# Engineering a nanobody against an actinomycete protein

The target is a pyridoxamine 5'-phosphate oxidase N-terminal domain-containing protein from Actinomycetes.

Target sequence: MLAEDVRVLAAGRTLGIFTTLMPGGQPQTSAVWPHADERHILVGTNDSRQKYRNVARDPRVNILLLDPDNSRRYIEVRGRVVQVVRGEEALALARTTFTKWTGSPQVRQAEGERVLLRVRAEHIHRKE

Starting nanobody, numbered sequentially rather than by an antibody scheme: QVQLVESGGALVQPGGSLRLSCAASGFTVRTYVMSWYRQAPGKEREWVAAIFPGNRYTSYEDSVKGRFTISRDDARNTVYLQMNSLKPEDTAVYYCARETFGDSGVTVYWGQGTQVTVSS

Computed backbone of the complex, before any changes:
Amino acid sequence: MLAEDVRVLAAGRTLGIFTTLMPGGQPQTSAVWPHADERHILVGTNDSRQKYRNVARDPRVNILLLDPDNSRRYIEVRGRVVQVVRGEEALALARTTFTKWTGSPQVRQAEGERVLLRVRAEHIHRKE
Amino acid sequence: QVQLVESGGALVQPGGSLRLSCAASGFTVRTYVMSWYRQAPGKEREWVAAIFPGNRYTSYEDSVKGRFTISRDDARNTVYLQMNSLKPEDTAVYYCARETFGDSGVTVYWGQGTQVTVSS
């Protein structure tokens, strides 16, 4: 379902540049620690963050996946959030991405609740 | 069917080395996050190391950093854990794992485990 090269890049130690839409349509961009399953790109966040509020209103998103080993290679995904997940799956994603980036599955609690955003890729553009 | 089979566990003296193997079938290890966990008697299973898809990026729990190395042989569809400078506190059953996200939640596939004992 999701192209293997997109899935492998998203699930590797890859920085994602995630763009959501503010009220009125202005883009808002932030760095994320992405992941993937067989069909979707996964983005973890907290429901207190602006990116969450944006996608709750307007599900359209972009994700630029930067190849960690080749700064000229990236994959741009234009898509939409098709599901917001809470609970154990959201916590498991947080543990996986924290392990990937910090070396520890421990996730510090903050205000709000962890959520998992499931992103359907609608257009994929590959550079290099 | 997803299967993970660990091997290589043994009794060794402190300071010794072992290499554990995890032979996988039913999927390609290169495209998934693969991990080693361990469980000492009377303790909860704890994460030890992970290797990530594609470029083989690796991550380690603090107490094994510098002593253990996770690696992957894509041609043999096998994950390894090279354990050096072994200590008595490394004694545990070691498990290979694949964590998978999906529509109905998270599924972790475990092997049956292999016993490592570090003793004088």
């Amino acid at each position: 379902m999701l192209a293997e090269d997109v899935r492998v890049l998203a699930a590797g130690r890859t920085l994602g540049i995630f763009t959501t839409l503010m009220p009125g349509g202005q883009p808002q961009t932030s760095a994320v620690w992405p992941h993937a399953d067989e069909r979707h790109i996964l983005v973890g966040t907290n429901d207190s963050r602006q990116k969450y509020r944006n996608v709750a209103r307007d599900p359209r998103v972009n994700i630029l996946l930067l190849d960690p080993d080749n700064s000229r290679r990236y994959i741009e995904v234009r898509g939409r959030v098709v599901q917001v997940v809470r609970g154990e799956e959201a916590l498991a994603l947080a543990r996986t991405t924290f392990t990937k980036w910090t070396g520890s599955p421990q996730v510090r609690q903050a205000e709000g609740e962890r959520v998992l955003l499931r992103v359907r890729a609608e257009h994929i553009h590959r550079k290099e | 069917q997803v299967q993970l089979v660990e091997s290589g566990g043994a009794l060794v003296q402190p300071g010794g080395s072992l290499r554990l193997s995890c032979a996988a079938s039913g999927f390609t290890v290169r495209t998934y996050v693969m991990s080693w966990y361990r469980q000492a008697p009377g303790k909860e299973r704890e994460w030890v190391a992970a290797i990530f898809p594609g470029n083989r990026y690796t991550s380690y729990e603090d107490s094994v950093k510098g002593r253990f190395t996770i690696s992957r042989d894509d041609a043999r569809n096998t994950v390894y854990l090279q354990m050096n400078s072994l200590k008595p506190e490394d004694t545990a059953v070691y498990y290979c794992a694949r964590e998978t996200f999906g529509d109905s939640g998270v599924t972790v596939y475990w092997g049956q485990g292999t016993q490592v004992t570090v003793s004088s």

All structures here are predictions, and every shift in binding is computed from them, not measured.

## The CDR3 and CDR2 loops

Trial 1 makes the change G105D in CDR3, where the glycine just grazes target Glu89. The variant ranks far worse than the starting design, which remains the baseline (the best design so far). It cannot be placed reliably on the target, so its contacts are unknown. Repulsion from Glu89 and loss of glycine's flexibility are both plausible causes.

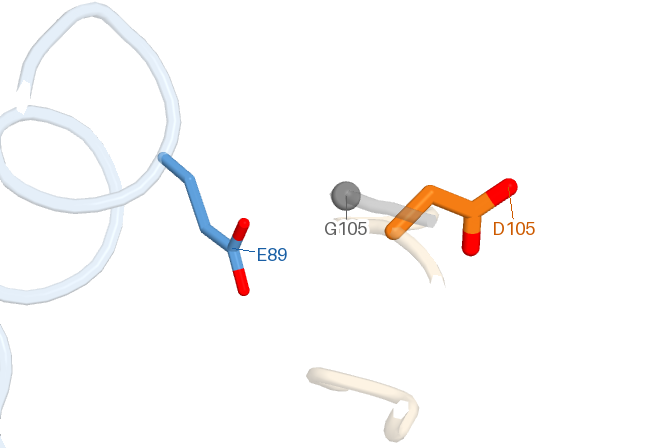
G105D beside target Glu89, with the old residue in gray, the new one in orange and the target's residues in blue. Dashes in these pictures mark polar contacts in a single prediction; the text follows the consensus of the predictions, so the two can differ.

Trial 2 applies F52L + N55S to CDR2. Binder Phe52 rests against target Thr99 and Lys100, and binder Asn55 against target Asp69. The modelled interface deteriorates sharply, and no dependable binding geometry emerges. Leucine may be a poor substitute for the broad aromatic ring, but the two changes cannot be separated.

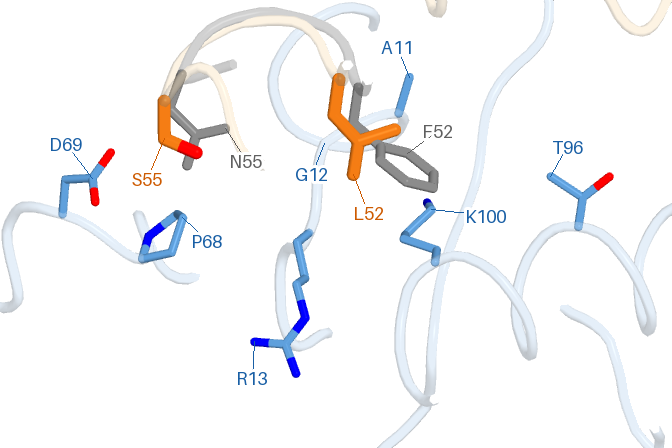
F52L + N55S, with target residues including Asp69, Thr96 and Lys100.

Trial 3 spans both loops with Y57A + D103E. Binder Tyr57 lies against target Arg13 and Lys100, while binder Asp103 forms a salt bridge with target Arg39. The pair is predicted to boost binding and becomes the baseline. Ala57 keeps only the Arg13 contact, and Glu103 brushes target Arg39 and Arg118. Binder Thr58 gains a backbone hydrogen bond to target Arg13, and binder Ser59 now packs against target Thr99. Removing the ring may let CDR2 settle closer, though either change could be responsible for the gain.

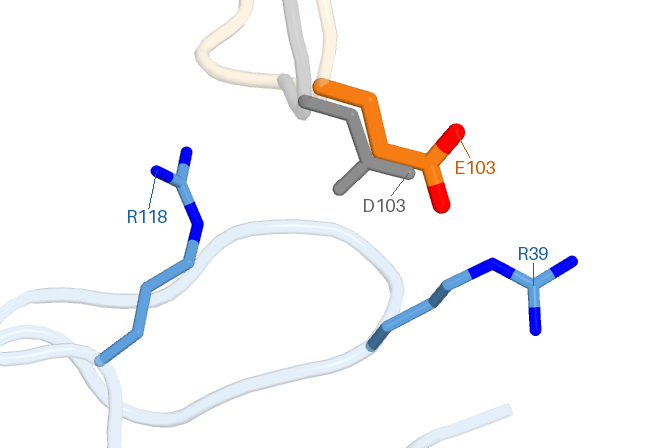
D103E with target Arg39 and Arg118.

## CDR3 and its polar and hydrophobic partners

Trial 4 reverses a charge with E99K, at a binder glutamate that lightly touches target Thr96. This design ranks far worse than the baseline and has no trustworthy placement. One possibility is that the lysine is repelled by target Lys100, a helical turn from Thr96.

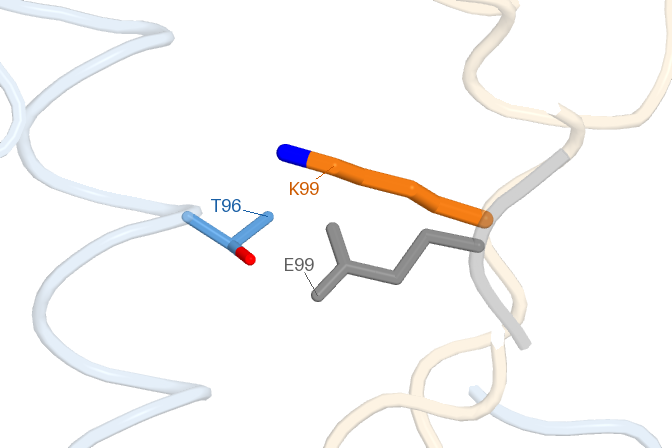
E99K laid onto the baseline's pose, beside target Thr96.

Trial 5, E99I, gives the same position beside target Thr96 a branched hydrocarbon. It is predicted to diminish binding greatly, and the pose is again uncertain. Since a positive and a nonpolar residue both fare badly, this site probably suits glutamate's charge or its ability to accept hydrogen bonds.

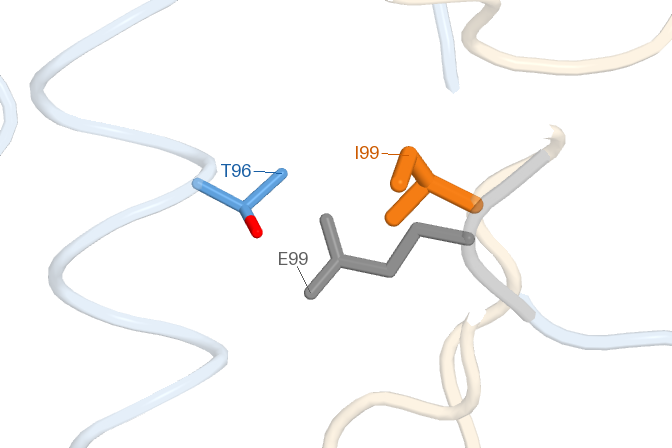
E99I superimposed on the baseline's pose, with target Thr96.

In trial 6, E103L replaces the binder glutamate that skims target Arg39 and Arg118. The variant ranks worse. Leu103 makes only glancing contacts with target Asp37, Arg39, His40, Glu89 and Arg118. Binder Arg30 also loses its salt bridge to target Glu4, and binder Phe101 its contact with target Glu89. Such a charged patch probably offers leucine little.

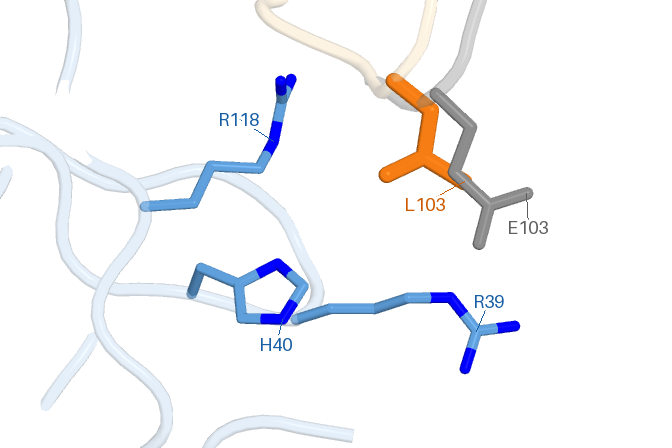
E103L among target Arg39, His40 and Arg118.

Trial 7, E103R + V106R, alters that same glutamate along with binder Val106, which leans on target Glu89. The modelled interface deteriorates severely. Arg103 brings its positive charge close to target Arg39, and Arg106 packs against target Ala92. Farther off, binder Arg30 and Thr31 let go of target Glu4, and binder Pro53 leaves target Val8. Repulsion at position 103 is a likely contributor, although neither change is tested alone.

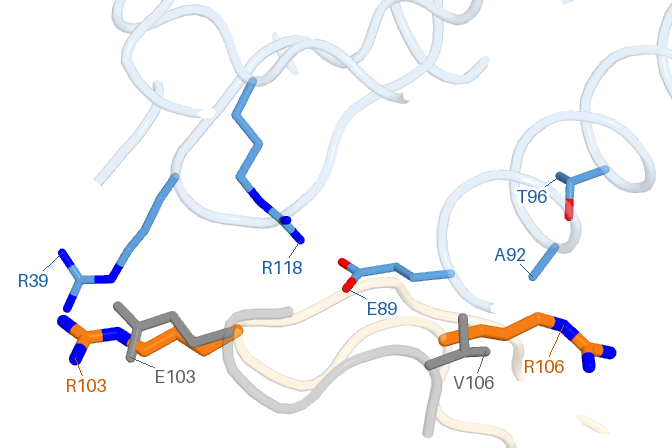
E103R + V106R with target Arg39, Glu89, Ala92, Thr96 and Arg118.

Trial 8 adds a hydroxyl through F101Y. Binder Phe101 nestles among target His35, Leu42, Glu89, Ala92, Leu93 and Thr96. The result ranks far worse. Tyr101 keeps all these contacts except Glu89 and adds hydrogen bonds to Thr96 and the backbone of Ala92. Those bonds may not repay the cost of stripping water from a hydroxyl and fitting it into a largely hydrophobic pocket.

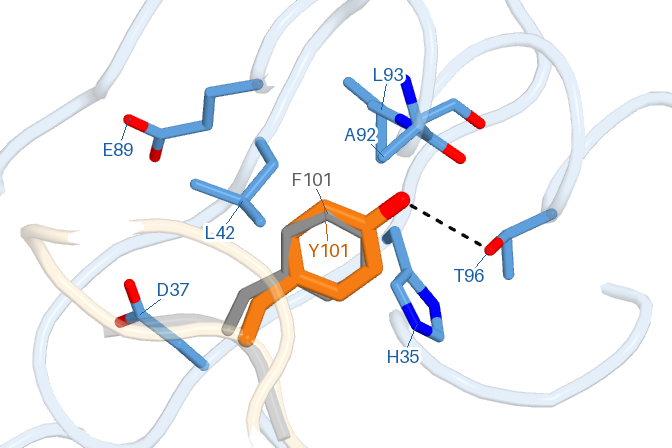
F101Y amid target residues including His35, Leu42, Ala92, Leu93 and Thr96.

## The CDR2 surface

Trial 9 combines P53L + S59T. Binder Pro53 sits against target Val8 and Ala11, and binder Ser59 both touches target Thr99 and hydrogen-bonds to its backbone. Together the changes are predicted to diminish binding steeply, leaving no reliable model of the complex. Losing proline could loosen the loop, or threonine's methyl group could crowd a close contact.

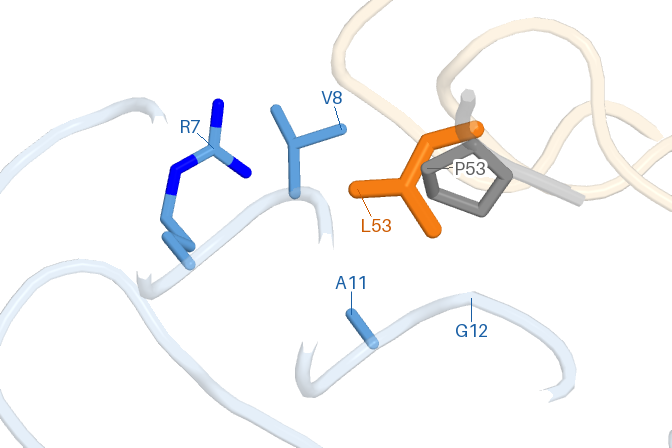
P53L near target Arg7, Val8, Ala11 and Gly12.

Trial 10, A57F, puts a ring where the binder's alanine meets target Arg13. The design ranks worse. Phe57 reaches target Arg13 and Lys100, as the original tyrosine does, but binder Thr58 loses its backbone hydrogen bond to Arg13 and binder Ser59 its packing against target Thr99. This mirrors trial 3 and suggests that a ring here holds its neighbours away from the target.

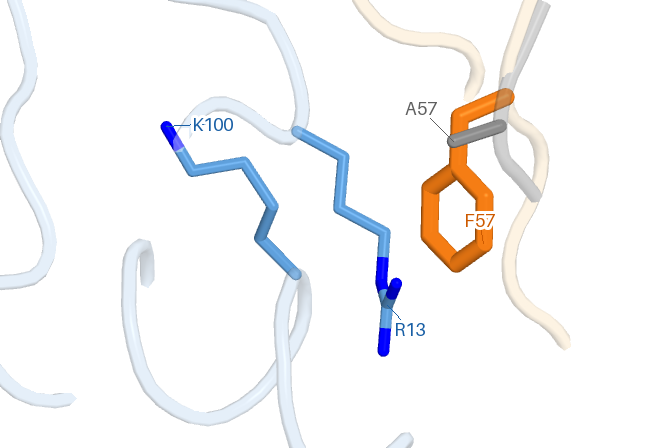
A57F with target Arg13 and Lys100.

Trial 11 introduces G54W at a binder glycine in faint contact with target Val8. The modelled interface deteriorates. Trp54 lies against target Val8, Leu9, Asp67 and Pro68 and hydrogen-bonds to Asp67, while binder Trp47 reaches target Gly103. However, binder Arg30 and Thr31 part from target Glu4, and binder Phe52 from target Thr99. The large ring seems to win its contacts by shifting the nanobody off existing ones.

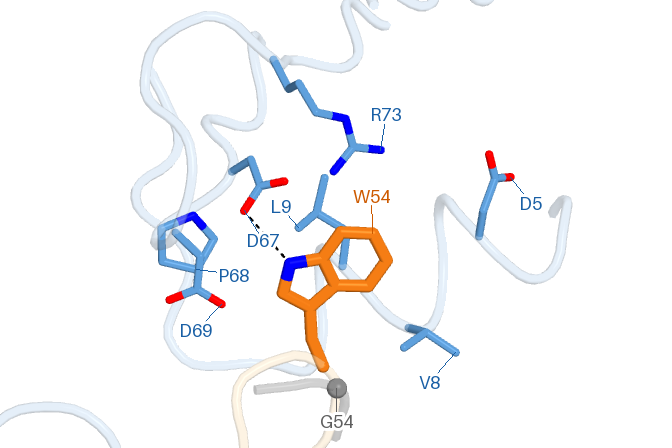
G54W with target residues including Val8, Leu9, Asp67 and Pro68.

## The CDR3 backbone

Trial 12 makes G102S at a binder glycine whose backbone hydrogen-bonds to target Arg118. The modelled interface improves, and the change joins the baseline. Ser102 preserves that bond, and binder Glu103 now packs against Arg118. Being less flexible than glycine, serine may steady the loop in a suitable shape.

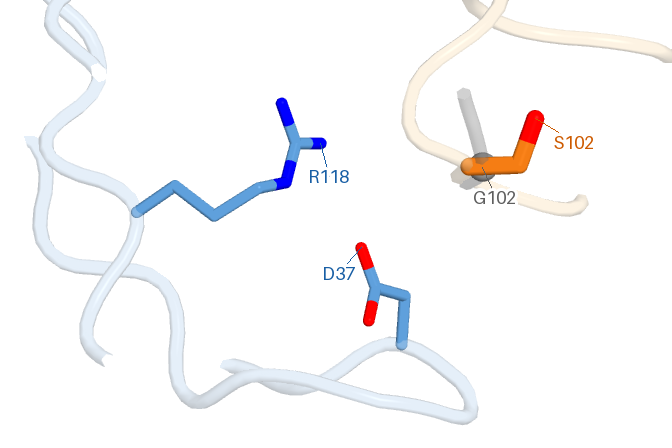
G102S beside target Asp37 and Arg118.

## CDR1 and the neighbouring loops

Trial 13 applies T31L + V33E to CDR1. Binder Thr31 touches target Glu4 and Val8 and hydrogen-bonds to target Arg7, while binder Val33 scarcely reaches target His35. The combination ranks worse. Leu31 keeps the Glu4 contact and bonds to Arg7 through its backbone, but Glu33 only brushes target His35, Thr96 and Lys100. Binder Trp47 gains contact with target Gly103, and binder Asn55 and Ser59 gain hydrogen bonds to target Asp69 and the Lys100 backbone, respectively. A poorly paired charge at position 33 might outweigh these additions.

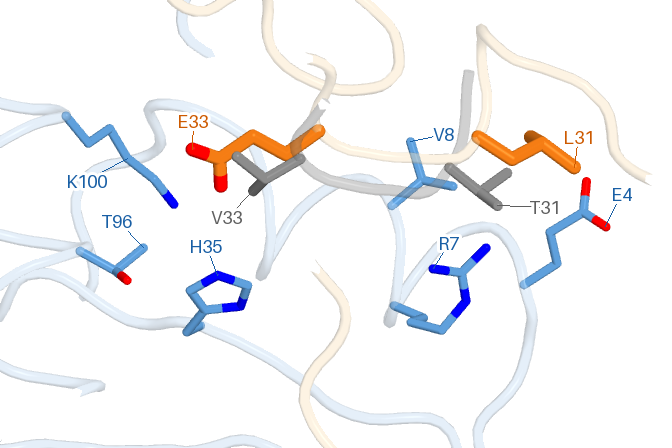
T31L + V33E with target Glu4, Arg7, Val8, His35, Thr96 and Lys100.

Trial 14 tests V33E + E99K. In this baseline, binder Val33 grazes target His35 and binder Glu99 hydrogen-bonds to target Thr96. The changes are predicted to diminish binding. Lys99 retains the hydrogen bond, and Glu33 lightly touches both target residues. Binder Trp47 and Phe101 gain contacts with target Gly103 and Thr96, respectively, but binder Arg30 loses its salt bridge. The setback is smaller than in trial 4, perhaps because Glu33 offsets the lysine's charge, though the baselines also differ.

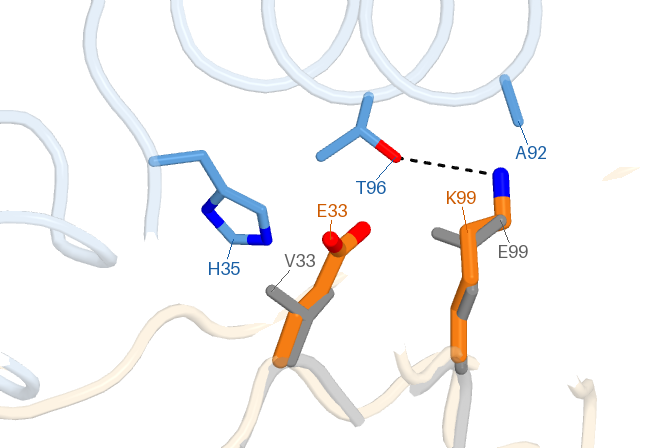
V33E + E99K near target His35, Ala92 and Thr96.

Trial 15 pairs G54H + V106K, replacing the binder glycine near target Val8 and the binder valine against target Glu89. This variant ranks worse. His54 hydrogen-bonds to target Asp67, while Lys106 touches target Ala92 and hydrogen-bonds to target Thr96. Binder Phe101 also gains contact with Thr96, but binder Glu99 loses its bond there, and binder Arg30 and Thr31 release target Glu4. That release echoes G54W, hinting that bulk at position 54 displaces CDR1, although the lysine may contribute.

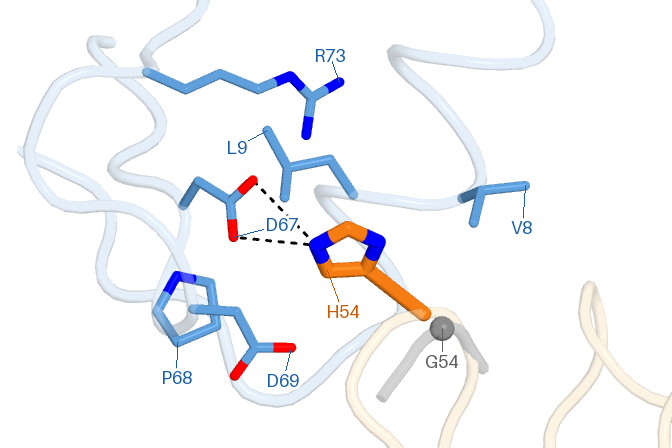
G54H with target residues including Val8, Asp67 and Pro68.

Trial 16 makes T31L alone, at the binder threonine that contacts target Glu4, Arg7 and Val8. The design ranks better and becomes the baseline. Leu31 rests on Glu4 and makes a backbone hydrogen bond to Arg7, but no longer packs against Val8, so the contacts do not explain the gain. The comparison does point to V33E as the liability in trial 13.

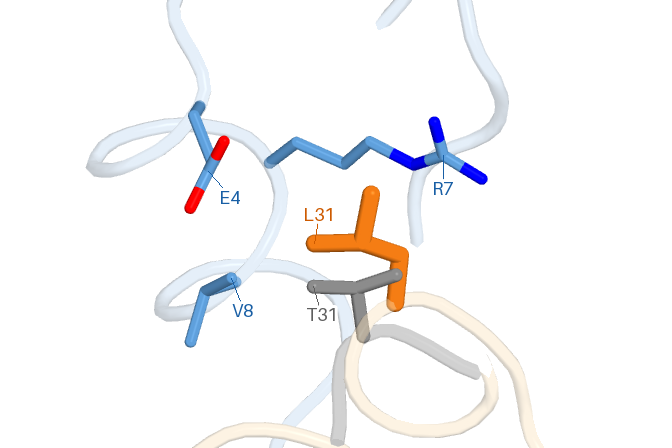
T31L beside target Glu4, Arg7 and Val8.

## The whole interface

The best design carries T31L + Y57A + G102S + D103E. It ranks far better than the starting nanobody, and its interface is predicted with confidence.

Final sequence: QVQLVESGGALVQPGGSLRLSCAASGFTVRLYVMSWYRQAPGKEREWVAAIFPGNRATSYEDSVKGRFTISRDDARNTVYLQMNSLKPEDTAVYYCARETFSESGVTVYWGQGTQVTVSS

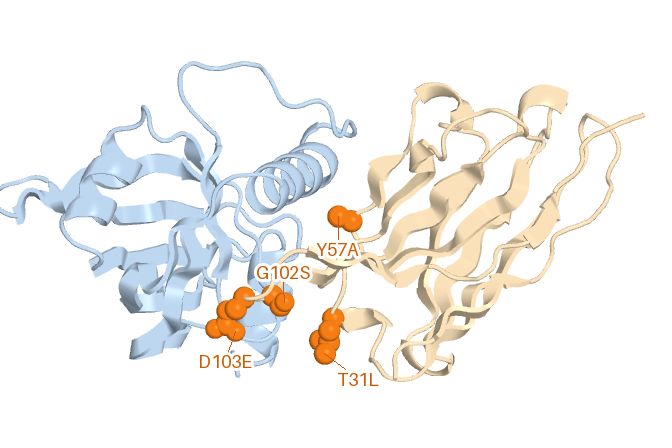
The final complex, with the target pale blue, the binder pale orange and the side chains that differ from the start as orange spheres.

In CDR3, the predictions favor Phe101 in the pocket formed by target His35, Leu42, Glu89, Ala92 and Leu93, with binder Val106 alongside. Polar residues surround this anchor: Glu99 bonds to target Thr96, the Ser102 backbone to target Arg118, and an acidic residue at 103 pairs with target Arg39.

In CDR2, they favor keeping Phe52 against target Thr99 and Lys100, and Pro53 against target Val8 and Ala11. Small residues suit binder positions 54 and 57, the latter apparently helping Thr58 and Ser59 approach the target. Framework Trp47 covers target Thr99 and Pro105. In CDR1, Arg30 and Leu31 engage target Glu4, while Tyr32 hydrogen-bonds to target Arg7 and Glu38.

The predictions disfavor a hydroxyl on the binder's ring at 101, acids at 33 or 105, lysine or isoleucine at 99, leucine and probably arginine at 103, and bulky rings at 54 or 57. Above all, they favor preserving the fit of all three loops over adding contacts at any one position.